Side-chain edits in a minibinder against a Marinobacter zinc-ribbon protein

The starting design is a 75-residue helical minibinder set against a zinc-ribbon domain-containing protein from Marinobacter. All structures and outcomes here come from computation, and none has been checked by experiment.

Target sequence: MKLTFDSCISKRTGEPLAAYESEYEAWSSADHASLFYGQDFTYYQCQRCQHWHLTPKQRYTPSKPCEFCTDGSGDTKELYSTRKGAVARAEIIGRESHIHLRVYECPYQTGWHLTKQ

Starting design: SKEEEYKLLDDFKDALLVLLDVEEDEEKIENFIKNGLERLLKKGKISEKSYKLFIKIMFAIYKKVKKRIKKLKNQ

Backbone model:
């Protein structure tokens, strides 16, 4: 069953994002969209609404806040689970911000970080 | 049935909104709409009449959301 929540409105579009009650419903919807629309989708569980949302697969770069590493302003660095995902994110940011970002392996946890250097 | 076709349209609209949340390339978005509806037609999920109507509906939705993206970006 699809729902919408006030916590899950796209900041870019102002439109609510569909929320699925179960992982199976999200998987089924992502599979259907991938089969029929020519765009690969996957799903994730949202920590704000506790339901599932879809996302385009090529934008799925799973990360979490690092427990150890901060940037120069003291903000927690993102820890990307794969080097490929970190590189993809760096390329997106570089294109949008005209900043060259490099990827390096976290010295404390399994994963990858971005840096300007 | 018409009910089944409009359910597919609603699902396709939701997929478009997911794509618009993160995708900026207008050509990619336009191709998503065209190719997605063409696939539904070719697989027999919607009639040719519905295909022609749904093209208009989906591009109208995209145009409306694109205006909102522009407005929000200027804030």
């Amino acid at each position: 069953m699809k729902l919408t929540f006030d916590s899950c409105i796209s900041k870019r579009t102002g439109e609510p994002l569909a929320a699925y009650e179960s992982e199976y419903e999200a998987w089924s919807s992502a599979d259907h969209a991938s089969l029929f629309y020519g765009q690969d989708f996957t799903y994730y569980q949202c920590q704000r609404c506790q339901h599932w949302h879809l996302t385009p697969k090529q934008r799925y770069t799973p990360s979490k806040p690092c427990e150890f590493c901060t940037d120069g302003s003291g903000d927690t660095k993102e820890l990307y689970s794969t080097r490929k995902g970190a590189v993809a994110r760096a390329e997106i940011i570089g294109r949008e911000s005209h900043i060259h970002l490099r990827v390096y392996e976290c010295p404390y946890q399994t994963g990858w970080h971005l840096t300007k250097q | 049935s018409k009910e089944e076709e409009y359910k597919l349209l609603d699902d396709f609209k939701d997929a478009l909104l997911v794509l618009l949340d993160v995708e900026e390339d207008e050509e990619k978005i336009e191709n998503f709409i065209k190719n997605g509806l063409e696939r539904l037609l070719k697989k027999g999920k919607i009639s040719e009449k519905s295909y022609k109507l749904f093209i208009k509906i989906m591009f109208a939705i995209y145009k409306k959301v694109k205006k909102r993206i522009k407005k929000l970006k200027n804030q």

Helix 1 of the binder supplies most of the interface. Its D10, D11 and D14 form salt bridges with target K2, F12 and A15 lie against target Y37, V18 sits on target F41, L54, T55 and P56, and D21 hydrogen-bonds to target S10. Helix 2 covers target F36 and, through F32, target Y37, Q39 and F41. Helix 3 rests on target R12, T13 and E15. Each mutant is compared with the baseline, the best design so far, and residues belong to the binder unless marked as the target's.

The D14->E mutant, modelled with the target, appears to be a weaker binder. The longer acid keeps its salt bridge to target K2 and adds a hydrogen bond to the backbone of target A18, but D10 and D11 lose their bridges to that lysine. One extra methylene may unsettle the shared charge pairing.

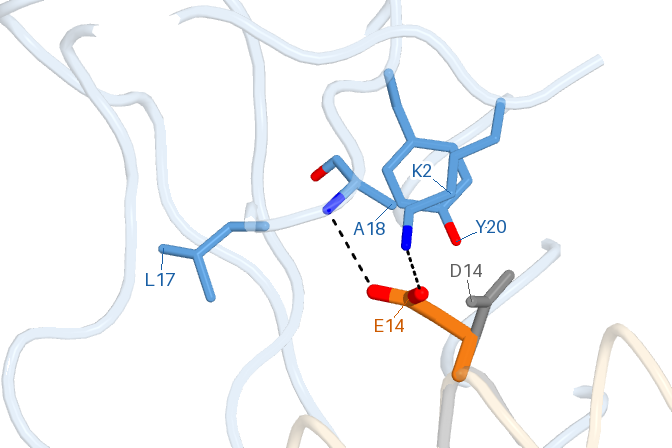
D14->E near target K2 and A18, with the old side chain in gray, the new one in orange and target residues in blue. Each close-up shows one of several predicted models, with close polar atoms joined by dashes; the text follows the consensus of the predictions, so the two can differ.

If we introduce D11->E, the prediction is looser binding. Residue 11 gives up its salt bridge with target K2 for a hydrogen bond to target H32, apparently a poor exchange in this setting.

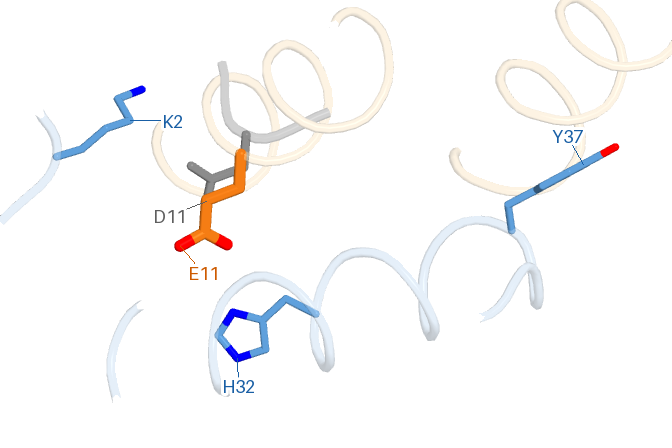
D11->E with target K2, H32 and Y37.

The expectation is that F12->L weakens binding. Phenylalanine lies against target Y37, whereas leucine leans on target F36 and holds Y37 by a backbone hydrogen bond. F32 also leaves target F41, and E23 loses its backbone bond to target R12, so the cost may lie in a wider shift.

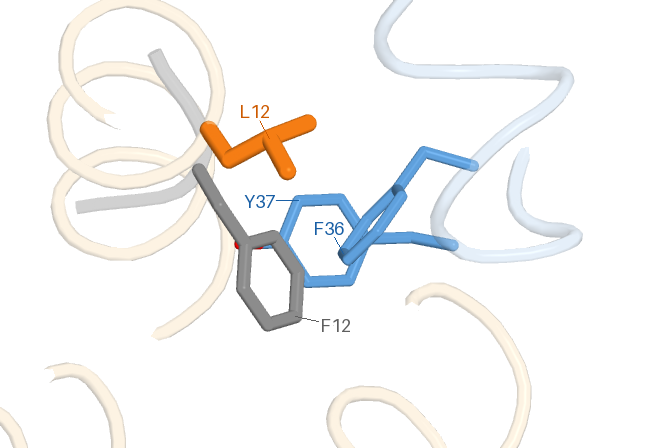
F12->L with target F36 and Y37.

With F12->Y + V18->M, the mutant is predicted to bind far more loosely than the baseline. The model cannot place it reliably. The edits alter both the contact with target Y37 and the valine's hydrophobic seat around target L54, and their effects cannot be separated.

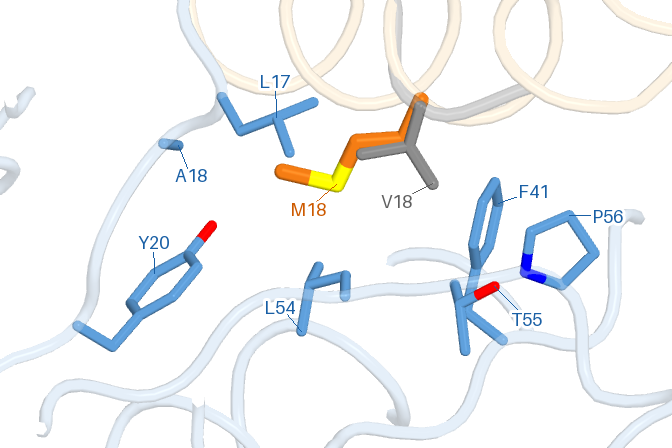
V18->M with target F41, L54, T55 and P56.

According to the model, D14->P + F32->Q increases binding. Proline stays against target K2 and A18, although all the salt bridges to K2 disappear. On helix 2, glutamine replaces aromatic packing with hydrogen bonds to target Q39 and the backbone of target Y37, which suggests that this site accommodates an amide well. Neither edit is isolated, and both enter the baseline.

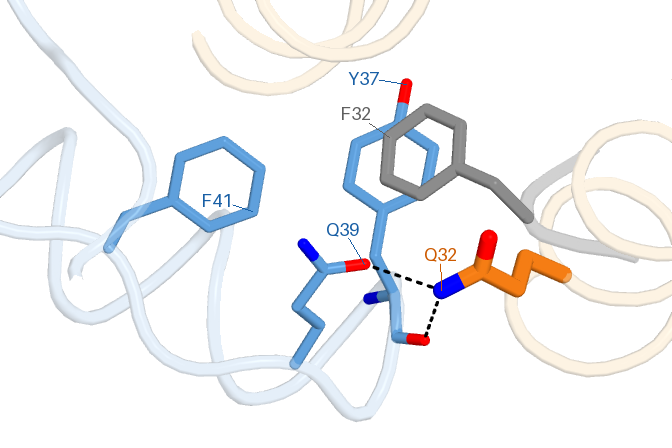
F32->Q with target Y37, Q39 and F41.

In the model, the L16->I + Q32->H mutant is a much weaker binder, with no dependable placement. L16 only grazes target Y37 in the baseline. A β-branched isoleucine could strain helix 1, or histidine could miss the glutamine's hydrogen bonds.

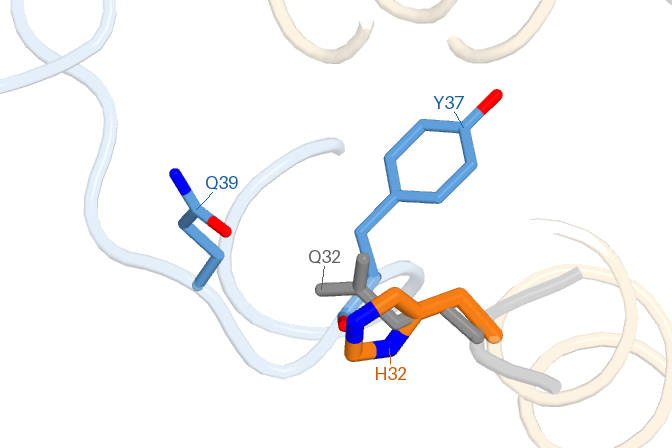
Q32->H with target Y37 and Q39.

Introducing F12->W + L20->K + L37->I gives far looser predicted binding, and the complex is too uncertain to interpret. In the baseline, F12 and L37 both touch target F36, and L20 makes a backbone bond to target R12. Crowding by tryptophan and a new positive charge near that arginine are both possible causes.

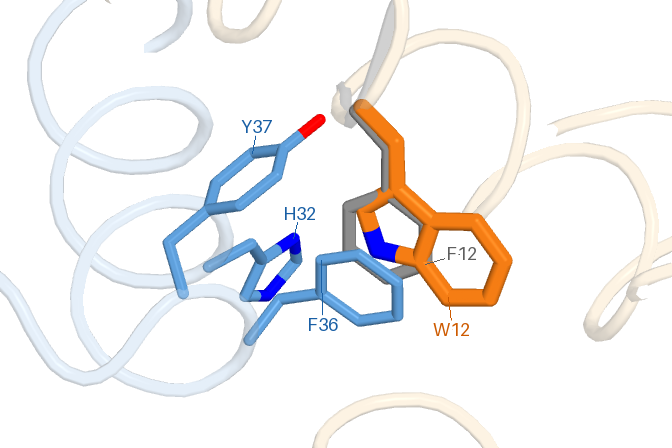
F12->W with target H32, F36 and Y37.

F12->L + R39->L is expected to leave binding about unchanged. L12 keeps the contact with target F36 and the backbone bond to target Y37, while L39 loses the arginine's hydrogen bond to the target F36 backbone and just brushes target L35. The earlier cost of leucine at 12 thus seems to depend on context. Neither edit is kept.

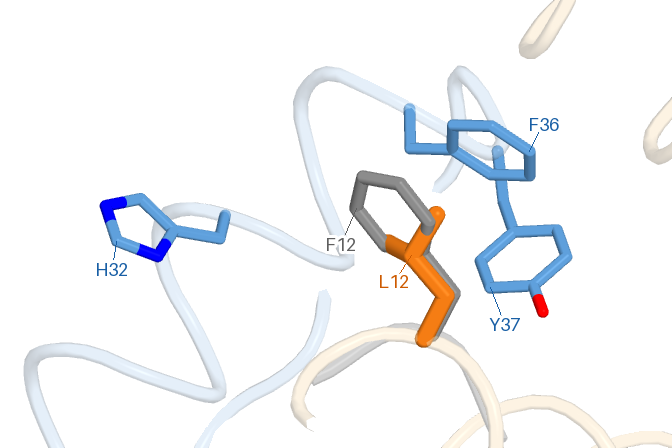
F12->L with target H32, F36 and Y37.

For E24->K, the computed binding is about as tight as the baseline's. Reversing this loop charge removes a salt bridge with target R12, and D21 loses its backbone bond to the same residue. The bridge probably contributes little, as is common for exposed ion pairs. E24 stays.

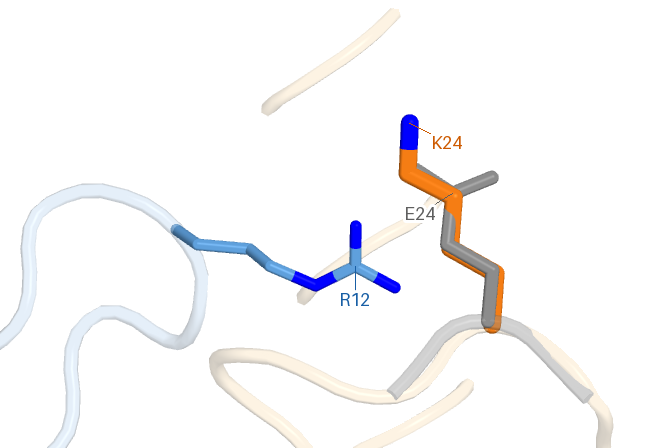
E24->K with target R12.

The model indicates that A15->Y + D21->S + V65->I sharply decreases binding, and it finds no convincing arrangement. The edits enlarge a small residue facing target Y37 and F41, shorten the hydrogen-bond partner of target S10, and add bulk against target T13 and E15. No single one can be blamed.

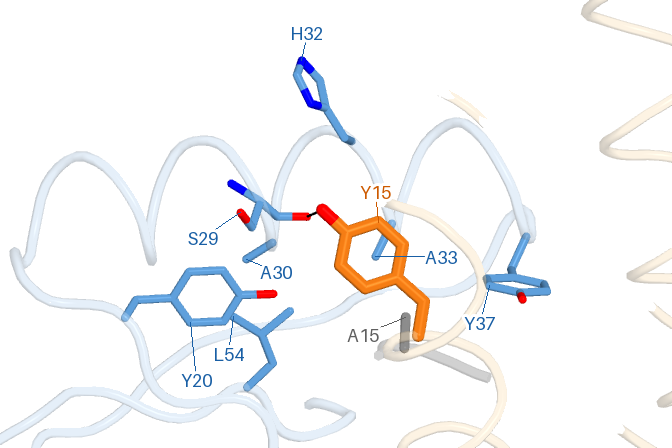
A15->Y with target S29, H32, A33, Y37 and L54.

The D11->N + Q32->F + I55->V mutant appears no different as a binder in the model. N11 loses the aspartate's contacts with target S29 and H32, F32 trades hydrogen bonds for packing on target Q39, and residue 55 remains off the interface. New contacts from F12 to target H32 and A33 may compensate, so glutamine at 32 does not look indispensable. The baseline is unchanged.

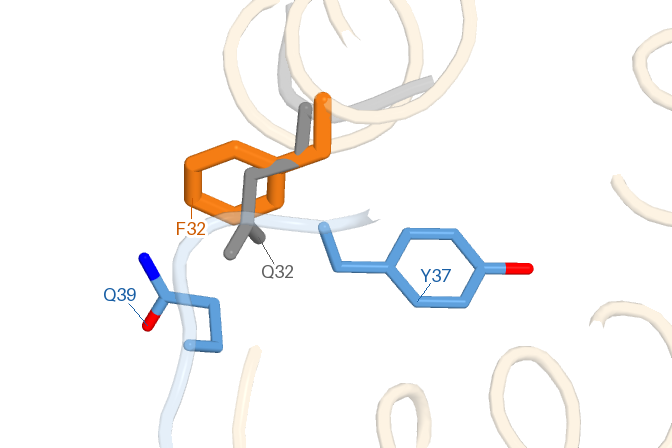
Q32->F with target Y37 and Q39.

If we introduce L19->K, predicted binding loosens. Lysine still lies against target Y37 and F41 and adds a hydrogen bond to target Q39, but F12 and V18 lose their packing on those two aromatics. The new bond probably does not repay placing a charge in a hydrophobic patch.

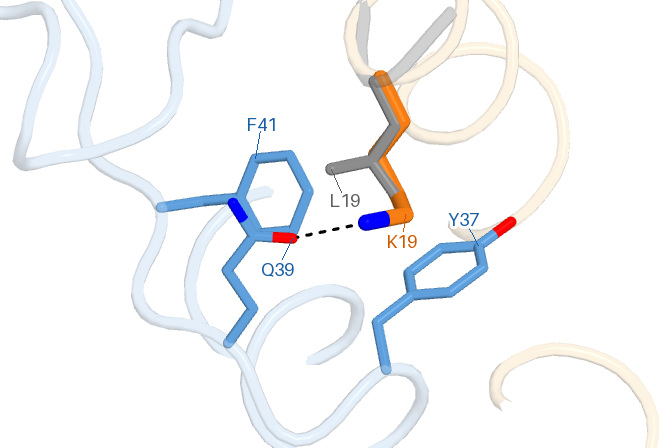
L19->K with target Y37, Q39 and F41.

The expectation is that P14->D + V22->F + L37->F strengthens binding. Aspartate returns to 14, and the salt bridges from D10, D11 and D14 to target K2 return with it. F22 reaches target P56 as well as the valine's partner, target R59, and F37 puts an aromatic ring against target F36. Charge pairing and broader packing may both help. All three edits are carried forward.

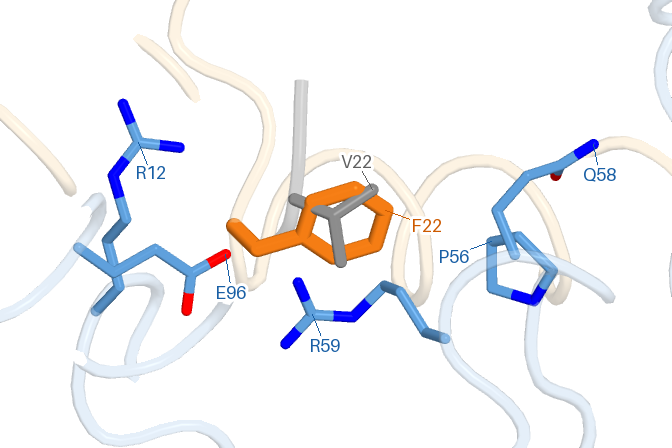
V22->F with target P56, Q58 and R59.

With F12->Y + A15->Y, the modelled complex is about as tight as the baseline. Both tyrosines hydrogen-bond to target H32, and Y15 spreads over target S29, H32, A33, Y37 and L54, where alanine touches target Y37 and F41. Losses at L8, D10 and D11 may cancel these gains. The pair is not kept, but it shows that both sites can hold tyrosine.

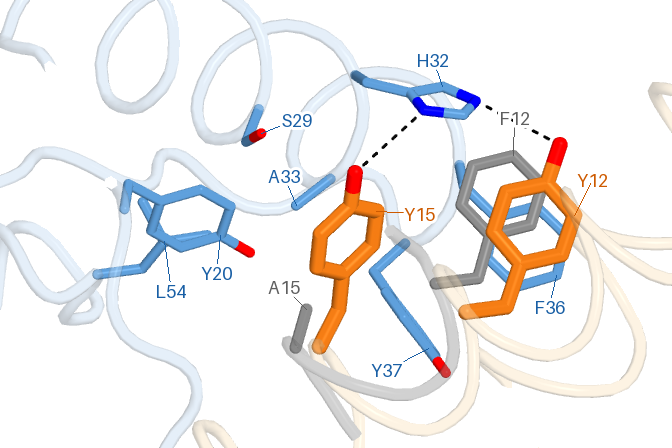
F12->Y + A15->Y with target S29, H32, F36 and Y37.

According to the model, F12->Y + A15->Y + V65->I decreases binding. The tyrosines make the same contacts as in the preceding mutant, which points to V65->I as the cost. Isoleucine touches target T13 just as valine does, so its own contacts do not explain the difference.

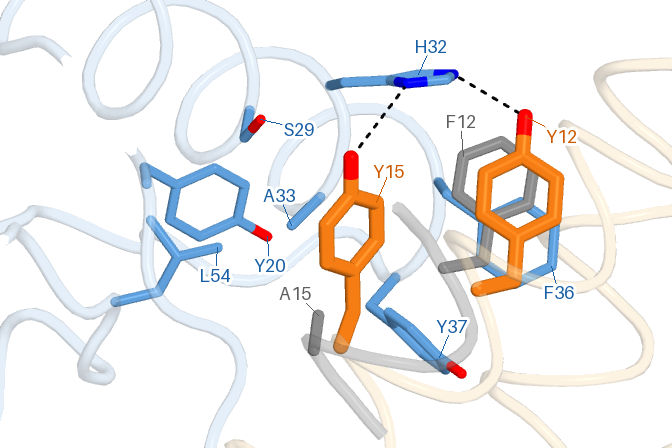
F12->Y + A15->Y with target H32, A33, Y37 and L54.

The I61->Y mutant, modelled with the target, appears to be a stronger binder. Neither side chain makes a lasting target contact, so the effect is presumably indirect. L17 and L20 now meet target T13, and D21 gains a hydrogen bond to the target K11 backbone, while D10 and D11 lose their bridges to target K2. Tyrosine on helix 3 may adjust how helix 1 meets this target loop. Y61 joins the baseline.

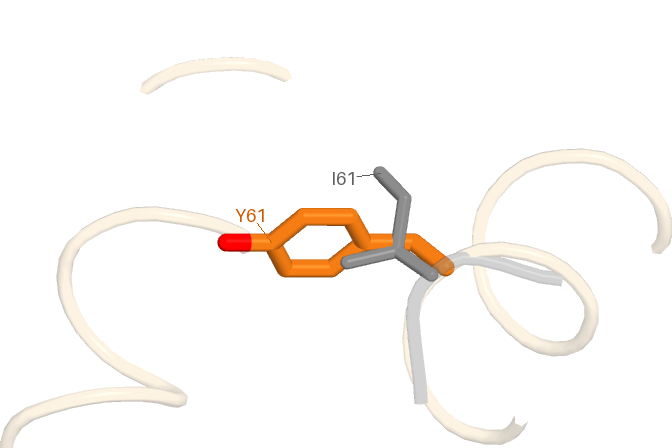
I61->Y, with no target residue near enough to be drawn.

Introducing D14->W + Q32->I gives looser predicted binding. Tryptophan covers target K2, T4, L17 and A18 but forms no salt bridge, and isoleucine rests on target Y37 without the glutamine's hydrogen bonds. Each polar interaction is missing from other mutants that fare acceptably, so the cause may be their joint loss or the shapes of the replacements.

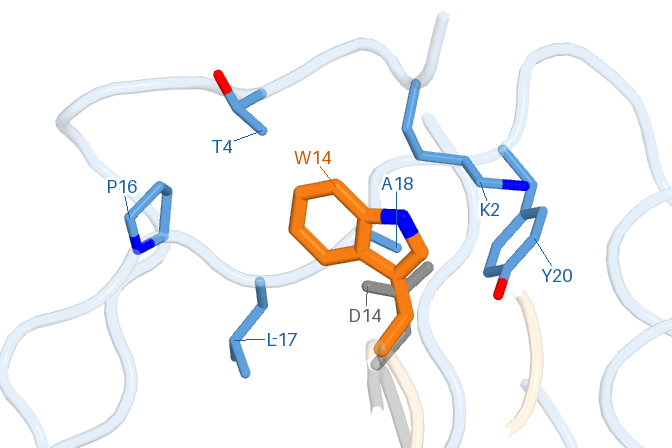
D14->W with target K2, T4, L17 and A18.

L16->F + E23->Q + R68->K is expected to weaken binding. F16 still touches target Y37, Q23 keeps the backbone bond to target R12, and K68 keeps the salt bridge to target E15. The edited sites offer no clear explanation, although A15, L20 and D21 lose packing on target F41, T13 and K11, respectively.

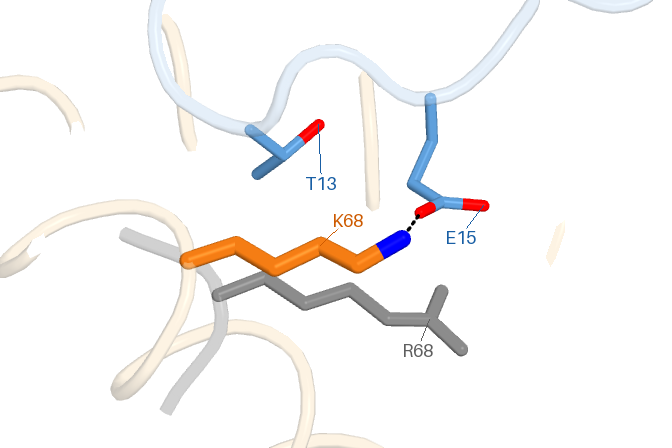
R68->K with target T13 and E15.

The best design overall is the baseline completed by I61->Y. It differs from the start by V22->F + F32->Q + L37->F + I61->Y, has a confidently modelled interface, and is predicted to bind far better.

Final design: SKEEEYKLLDDFKDALLVLLDFEEDEEKIENQIKNGFERLLKKGKISEKSYKLFIKIMFAYYKKVKKRIKKLKNQ

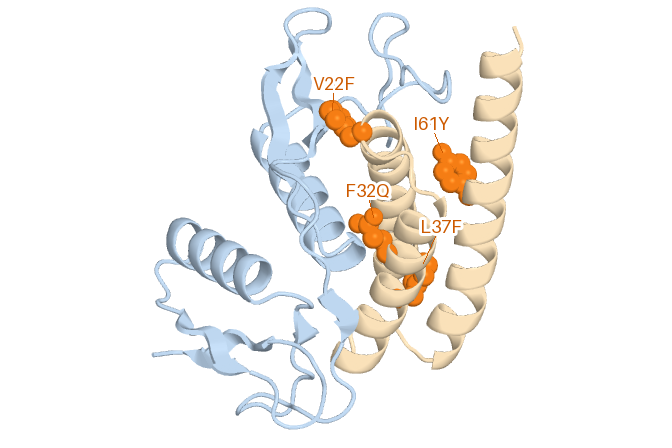
The final complex, with the target in pale blue, the binder in pale orange and side chains that differ from the start as orange spheres.

Against this target, the predictions favor a hydrophobic face on helix 1, with F12, A15, L16 and L19 around target F36, Y37 and F41, and V18 on target L54 to P56. Phenylalanines at 22 and 37 and a hydrogen-bonding glutamine at 32 belong to the favored combination, though none is tested alone. At the edges, the best design uses short acids: D11 at target S29 and H32, D14 at target K2, and D21 at target S10 and K11. Helix 2 adds R39 against target E78, while helix 3 supplies V65 on target T13, R68 against target E15, and a tyrosine at 61 that helps without direct contact.

The predictions disfavor lengthening the acids at 11 and 14, placing lysine at 19, and enlarging 65 to isoleucine, at least alongside tyrosines at 12 and 15. Edits at 16, 18, 20 and 21 warrant caution, since they appear only in combinations with weaker predicted binding. Added contacts alone are a poor guide, because a gain at one position often comes with losses elsewhere along the binder.